# Tuning a minibinder against a viral DUF2199 protein

The starting design is an 83-residue minibinder that rests a strand and two helices against its target, a DUF2199 domain-containing protein from a viral metagenome.

Target sequence: MKTCSKCGHQFFECTADTFDSVNFTVTIYDDGSINSEESGKEYVGETEWHGNVICWECGVNFDLETWEEIARGEEISPYTVLLLYPDYIADEFGKETYLAHVMAANSAQAIEKAQQAVLLANPDWDDVDPEDFHVLLTVRGHLSDLTPDRR

Starting binder: MRFEVHGGTVVFDPEPDDEPLLARFLRAVRSLARGVDPDAVDYAEAREIYIDLEAEAIAEGFDPELRRALEERFERVARLASR

Predicted complex (target, then binder):
Amino acid sequence: MKTCSKCGHQFFECTADTFDSVNFTVTIYDDGSINSEESGKEYVGETEWHGNVICWECGVNFDLETWEEIARGEEISPYTVLLLYPDYIADEFGKETYLAHVMAANSAQAIEKAQQAVLLANPDWDDVDPEDFHVLLTVRGHLSDLTPDRR
Amino acid sequence: MRFEVHGGTVVFDPEPDDEPLLARFLRAVRSLARGVDPDAVDYAEAREIYIDLEAEAIAEGFDPELRRALEERFERVARLASR
């Protein structure tokens, strides 16, 4: 069981984004205007954790994924990272990219997490260096029109 | 669109209005890298955005080696699209 490295407390606060399907009751008028009222809601997506966990007792911040202490004033932020396969992978499997949505304290960490993610998604690969995946773009935020790669 | 330089890495920080176009850019790059969609429409738009971002990065005075590396990455994607 993880505990706060400062005070030993067992409980932490974490926030997340969730996705819902929402039902509306609508009235459509002859002029084309619409009156709507929410009538139901169902959770349908995956939870996107913000990546900060805060000790309830002492307020120290930790990175949810690495469990390393985050300096006060730093925030875990969403990043989109697009990687290009190194030639030796691309020659065997085609010219491919890997798009990742990660939560990180800074762009360097975001890149490292994305490079680790592509290897975790492809456990059958031997002798593949995560640093060989070239960073094409790093973007602040999770771009909503892009589905991150799973494999 | 804004960008930041952190440890020699250029990070793009889009405003909400920029997000759809940047998403189209990334989608076009993914398609070109795989050779699935050689249609140049999204590529031409993505190229214009990249040139504008490069010009802003030069104005910010970021590391010339990083600038050269960004240009190389874009050229690498373009060469993959030509196969």
């Amino acid at each position: 069981m993880k505990t706060c490295s400062k005070c030993g407390h067992q409980f932490f606060e974490c926030t997340a984004d969730t996705f819902d399907s929402v039902n509306f009751t609508v009235t459509i008028y002859d002029d084309g205007s619409i009156n709507s009222e929410e009538s139901g809601k169902e959770y349908v997506g995956e939870t996107e954790w913000h990546g900060n966990v805060i000790c309830w007792e002492c307020g120290v911040n930790f990175d949810l994924e690495t469990w390393e202490e985050i300096a006060r004033g730093e925030e875990i932020s969403p990043y989109t990272v697009l990687l290009l396969y190194p030639d030796y992978i691309a020659d065997e499997f085609g010219k491919e990219t890997y798009l990742a949505h990660v939560m990180a304290a800074n762009s360097a960490q975001a890149i490292e997490k994305a490079q680790q993610a592509v290897l975790l998604a492809n456990p059958d690969w031997d002798d593949v260096d995560p640093e060989d995946f070239h960073v094409l773009l790093t973007v602040r935020g999770h771009l909503s029109d892009l589905t991150p790669d799973r494999r | 669109m804004r960008f930041e330089v952190h440890g020699g890495t250029v990070v793009f920080d889009p405003e909400p209005d920029d997000e759809p176009l940047l998403a189209r850019f990334l989608r076009a790059v993914r398609s070109l890298a795989r050779g699935v969609d050689p249609d140049a429409v999204d590529y031409a738009e993505a190229r214009e955005i990249y040139i504008d971002l490069e010009a802003e990065a030069i104005a910010e005075g970021f590391d010339p080696e990083l600038r050269r590396a960004l240009e190389e990455r874009f050229e690498r994607v373009a060469r993959l699209a030509s196969r």

The binder's second strand pairs with a target strand, with F12 making backbone hydrogen bonds to target T138 and R140. Helix 1 covers a hydrophobic patch around target L82, L99 and L137, while helix 3 lies against target L84 and L136. All mutations are in the binder. Every structure and change in binding described here comes from computation, with nothing measured in the lab.

## 1. What does E4R+F12N+L22M+L80F do?

It comes out behind the starting design in the prediction, with no reliable pose. The swaps alter three hydrophobic contacts: F12 on target L137 and V139, L22 on target V139, and L80 on target L84. Small, polar asparagine seems a poor substitute for F12's ring, but any of the four mutations could contribute.

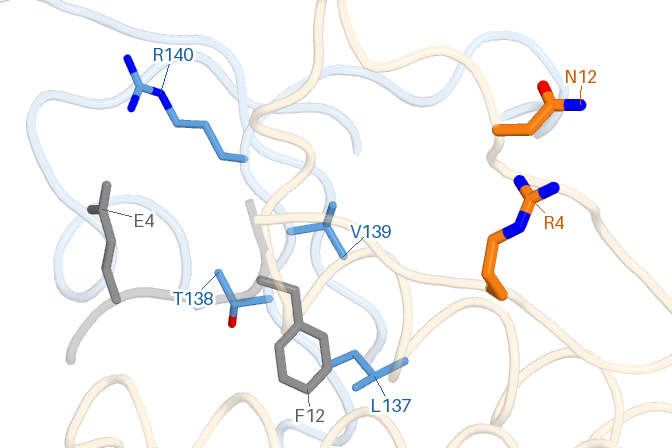
F12N and E4R overlaid on the earlier pose near target L137 to R140, with old side chains gray, new ones orange and target residues blue. These views use one predicted model apiece and draw its polar contacts as dashes; only those that persist from model to model count as bonds in the text.

## 2. How does F12R fare alone?

Predicted affinity falls, and the binder again has no clear placement. Arginine has the same backbone groups for strand pairing, so the likely problem is putting a charge where a ring covered target L137 and V139.

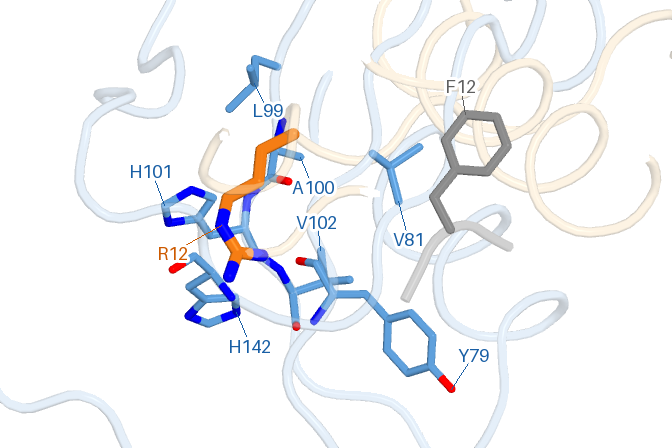
F12R overlaid on the earlier pose, with target residues including V81, L99 and H101.

## 3. What happens with E19M+R27T?

Predicted affinity rises, making this the running best. M19 lies against target L143 as glutamate did, but offers that leucine an uncharged partner. R27 only grazed target D145 and L146, whereas T27 nestles against L146 and hydrogen-bonds to its backbone.

Nearby, binder R30 trades a backbone hydrogen bond with target T147 for a salt bridge to D145, and binder L26 leaves target L146. Either mutation could account for the gain.

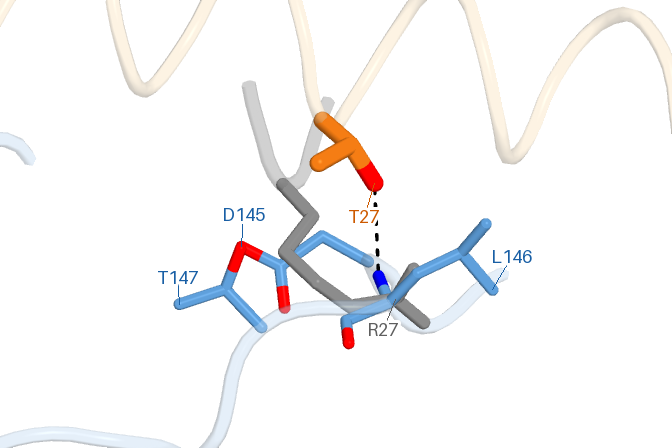
R27T beside target D145, L146 and T147.

## 4. Where does V10N+P14F+A23Y land?

It scores far below the running best in the prediction and yields no dependable pose. V10 only brushed target T138, but P14 sat on target V139 and A23 on target L146. Two large rings may crowd these contacts, and losing proline may loosen the binder's loop.

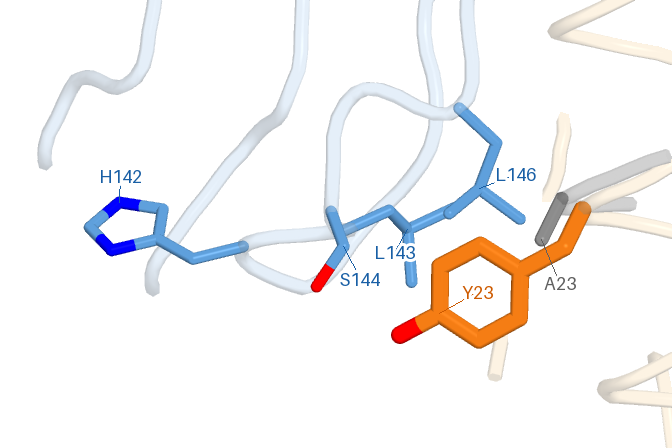
A23Y near target H142, L143, S144 and L146.

## 5. What is the effect of A33G?

Predicted affinity decreases. Alanine lightly touched target T97 and glycine lightly touches target E96, so the contacts explain little. Glycine's extra flexibility may make helix 1 less stable.

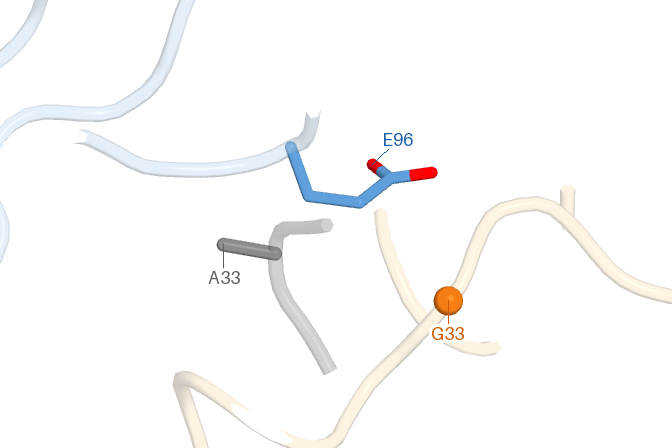
A33G near target E96, with the old binder overlaid on the new pose.

## 6. How does R83E compare?

Predicted affinity is essentially unchanged, and the mutation is not kept. The terminal arginine had no lasting contact. Glutamate brings a backbone hydrogen bond to target K95 but approaches the similarly charged target D87, and the two effects may cancel.

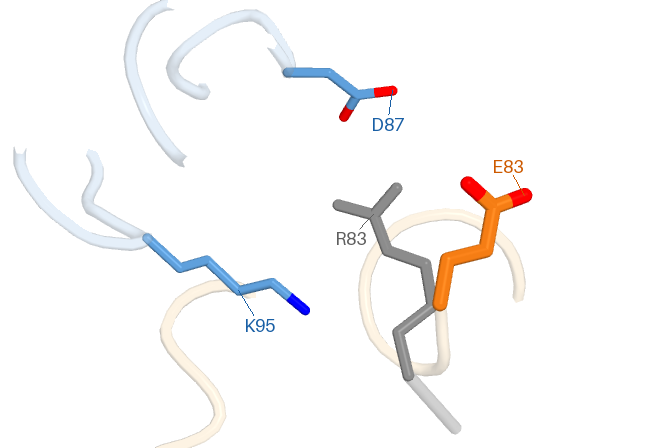
R83E with target D87 and K95.

## 7. What comes of D13S+A23V+L26S+R76K?

The variant comes out behind in the prediction, and its pose is uncertain. L26 reached target L82, L99, L137, L143 and D145, a span that little serine is unlikely to cover. That makes L26S a suspect, although D13, A23 and R76 also had target partners in R140, L146 and L136, respectively.

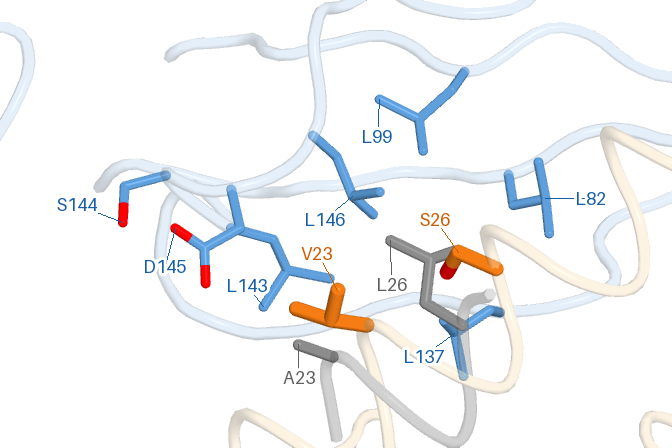
L26S and A23V with target residues including L82, L99, L137 and L146.

## 8. What about V11L+F12S+T27L+R76I?

Predicted affinity falls sharply, with no convincing pose. Serine lacks the ring that F12 laid on target L137 and V139, and leucine lacks the hydroxyl that T27 could offer the backbone of target L146. V11 on target S107 and T138, and R76 on target L136, change too, so the cause cannot be isolated.

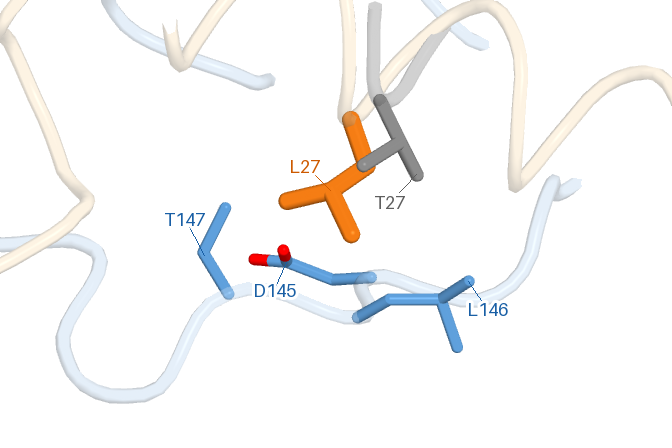
T27L next to target D145, L146 and T147.

## 9. How does A23K+R30F+G35S score?

It scores far below the running best, and the prediction finds no settled pose. R30 lay across target L82 and L99, hydrogen-bonded to T97 and formed salt bridges with D145 and D149. Phenylalanine could supply only the hydrophobic part of that. Lysine also replaces a compact alanine against target L146, while G35 had no steady partner.

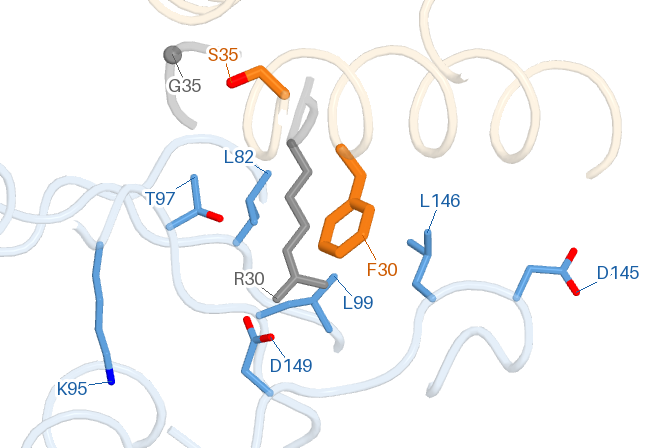
R30F and G35S with target residues including L82, T97, D145 and D149.

## 10. What does A23E change?

Predicted affinity increases, and this becomes the running best. Alanine touched target L146, while glutamate reaches target L143 and S144 and hydrogen-bonds to the backbone of S144. Its carbon chain can lie along the leucine while its tip accepts a hydrogen bond, which plausibly explains the gain.

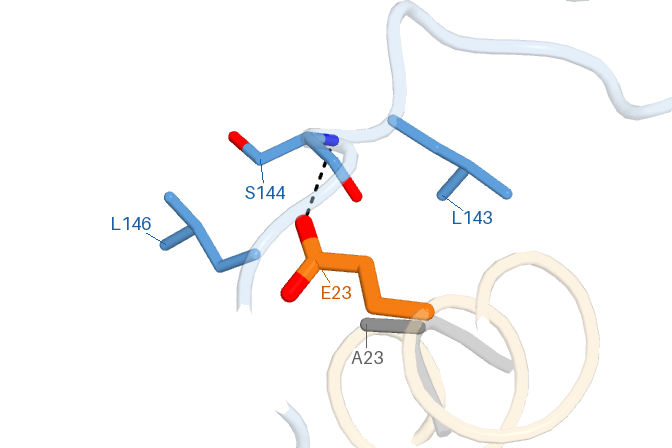
A23E with target L143, S144 and L146.

## 11. Where does R34K+E48K+L80D leave the binder?

The variant comes out far behind in the prediction. Position 34 skims target E96 with either side chain, and position 48 stays off the interface. The visible loss is at position 80, where leucine rested on target L84 and aspartate makes no steady contact. A charge probably suits that surface poorly, though L80D is not tested alone.

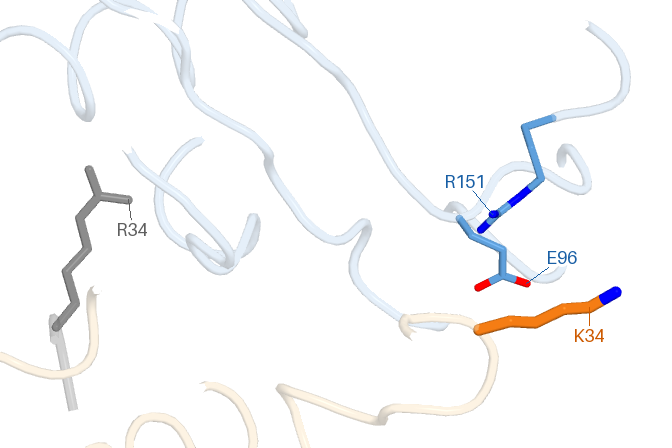
R34K near target E96 and R151, with the old binder overlaid on the new pose.

## 12. What follows from E4R+P14A+L22E+R34K?

Predicted affinity decreases steeply, leaving no trustworthy pose. E4R replaces a salt bridge to target R140 with a like charge. P14A trims a contact with target V139, and L22E puts an acid where leucine met target V139 and L143. Any of these could hurt, while R34 had only a glancing contact to lose.

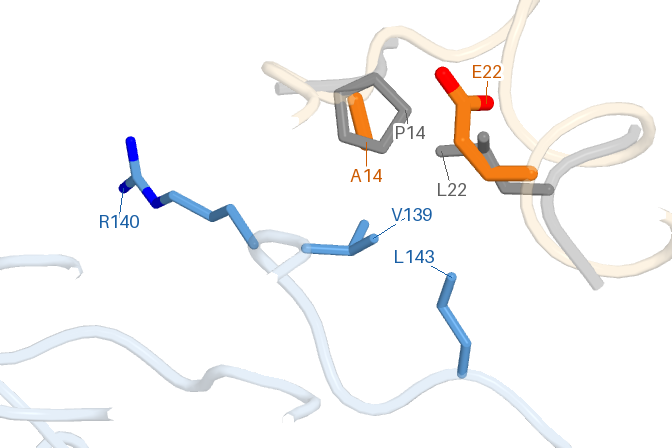
L22E and P14A near target V139, R140 and L143.

## 13. What does A57M do?

It scores below the running best in the prediction. Neither side chain at this helix 2 position has a steady target contact, so the interface offers no explanation. The larger methionine might disturb the binder's own packing.

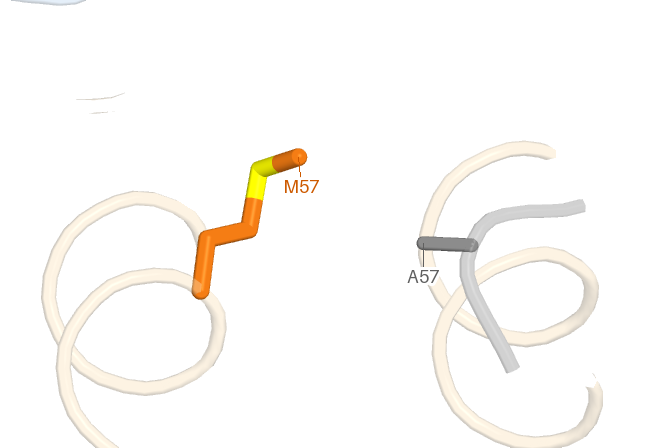
A57M, with the old binder overlaid on the new pose and no target residue close enough to draw.

## 14. How does F12Y+R30I turn out?

Predicted affinity falls. Tyrosine preserves F12's strand pairing and its contacts with target L137 and V139, and binder E23 picks up target L146. Isoleucine still touches target L82 and D145 but loses arginine's hydrogen bond to T97 and salt bridge to D145. Those polar losses are the likelier cause, although a cost from tyrosine cannot be excluded.

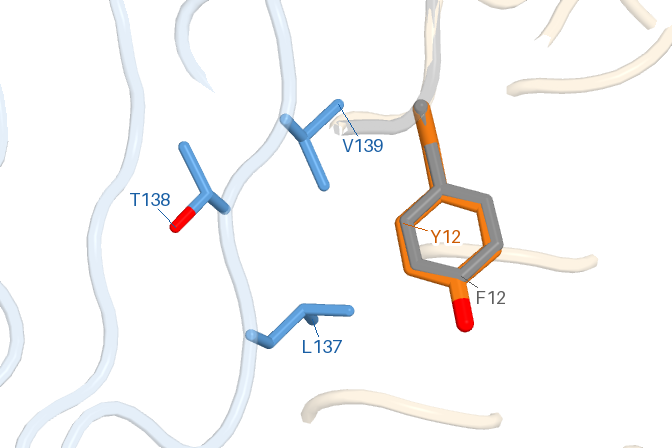
F12Y against target L137, T138 and V139.

## 15. What happens under F12N+E23N+A33K+V41Q?

The variant lands far behind in the prediction, without a well-defined pose. F12N again takes the ring off target L137 and V139, and E23N shortens the side chain that reached target S144. A33 was a marginal contact and V41 had no steady one, but their share of the loss is unknown.

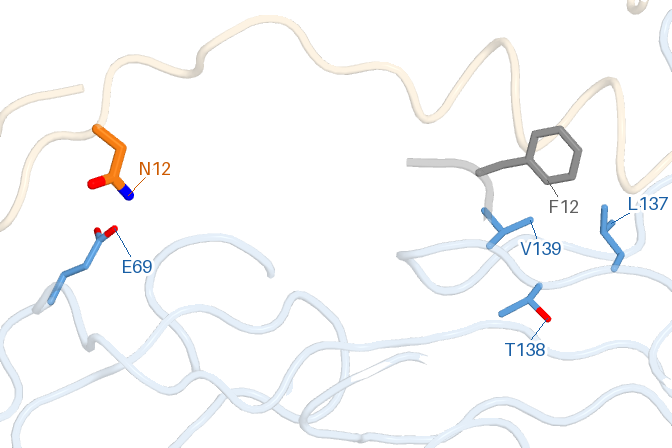
F12N overlaid on the earlier pose, with target E69, L137, T138 and V139.

## 16. How does H6L+D37R+R73N+A78V compare?

Predicted affinity rises, and all four mutations enter the running best. Histidine only grazed target S107, while L6 settles against S107 and A108, adding nonpolar contact on a target helix. Position 73 gives up its hydrogen bond to the backbone of target V135, and binder R76 takes it over.

Binder E4 also gains a hydrogen bond to target S107, and binder R34 meets target E96. Positions 37 and 78 stay off the interface. H6L is a plausible contributor, but the gain belongs to the set.

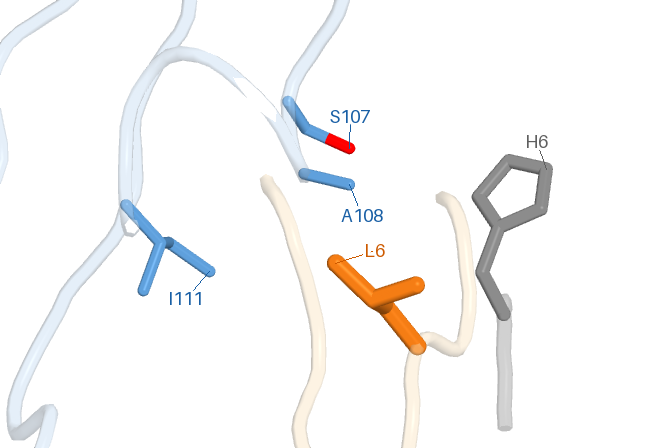
H6L beside target S107, A108 and I111, with the old binder overlaid on the new pose.

## 17. What is the result of E4H+L21F+V29L?

This variant comes out ahead in the prediction and becomes the running best. H4 keeps the hydrogen bond to target S107, and position 21 has no steady contact either way. Position 29 shifts from target L136 to L137, while binder R34 loses its packing on target E96. The longer L29 may fill the hydrophobic patch better, though the three effects cannot be separated.

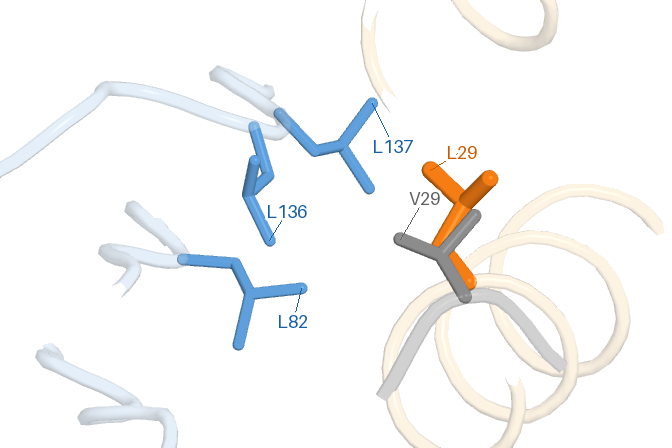
V29L near target L82, L136 and L137.

## 18. What does T9L do?

Predicted affinity stays about level, so T9 remains. Leucine turns a faint touch on target V135 into a firmer contact, and binder M19 picks up target G141. Extra contact evidently does not guarantee a predicted gain.

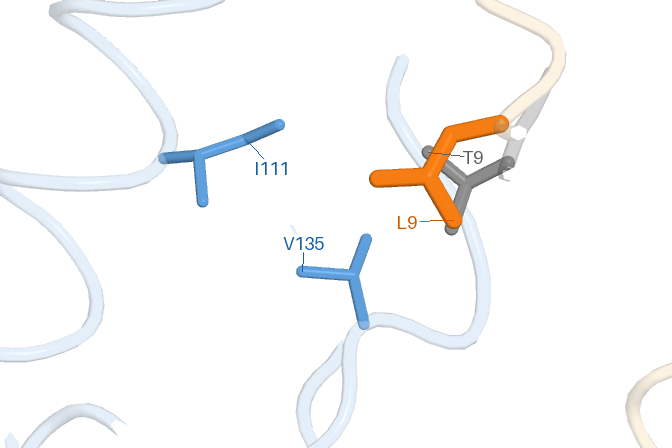
T9L near target I111 and V135.

## What does this target want?

The best design overall is variant 17, which carries E4H+H6L+E19M+L21F+A23E+R27T+V29L+D37R+R73N+A78V. It scores far above the start in the prediction, with a confidently modelled interface.

Final binder: MRFHVLGGTVVFDPEPDDMPFLERFLTALRSLARGVRPDAVDYAEAREIYIDLEAEAIAEGFDPELRRALEENFERVVRLASR

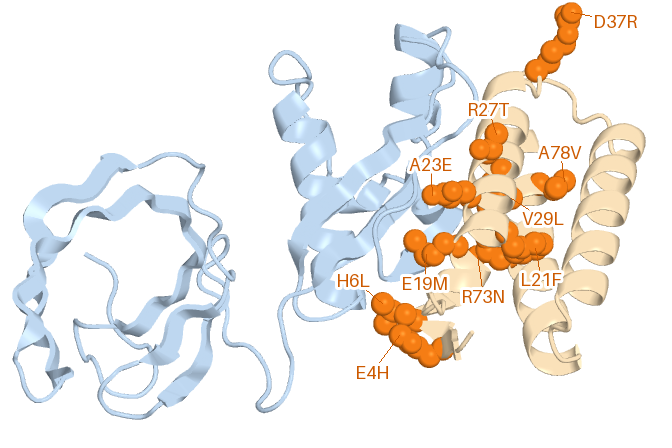
The final complex, with the target pale blue, the binder pale orange and side chains that differ from the start as orange spheres.

The predictions favor a paired strand with an aromatic ring at binder position 12, covering target L137 and V139. Around it, binder P14, M19, L22, F25, L26 and L29 form a hydrophobic face for the patch made by target L82, L99, L137, V139 and L143. Binder L6 extends the nonpolar contact to target S107 and A108, while V77 and L80 meet target L136 and H134.

At the rim, the predictions favor polar side chains with specific partners. Binder E23 reaches the backbone of target S144, T27 hydrogen-bonds to target D145, and R30 engages target T97, D145 and D149. Binder D13 and R34 add salt bridges to target R140 and E96.

The predictions disfavor small polar or charged residues at binder positions 12, 22, 26 and 80, and hydrophobic replacements for R30, although among these only F12R is tested alone. Glycine at 33 and methionine at 57 are also best avoided, as each lowers predicted affinity despite having little or no contact with the target.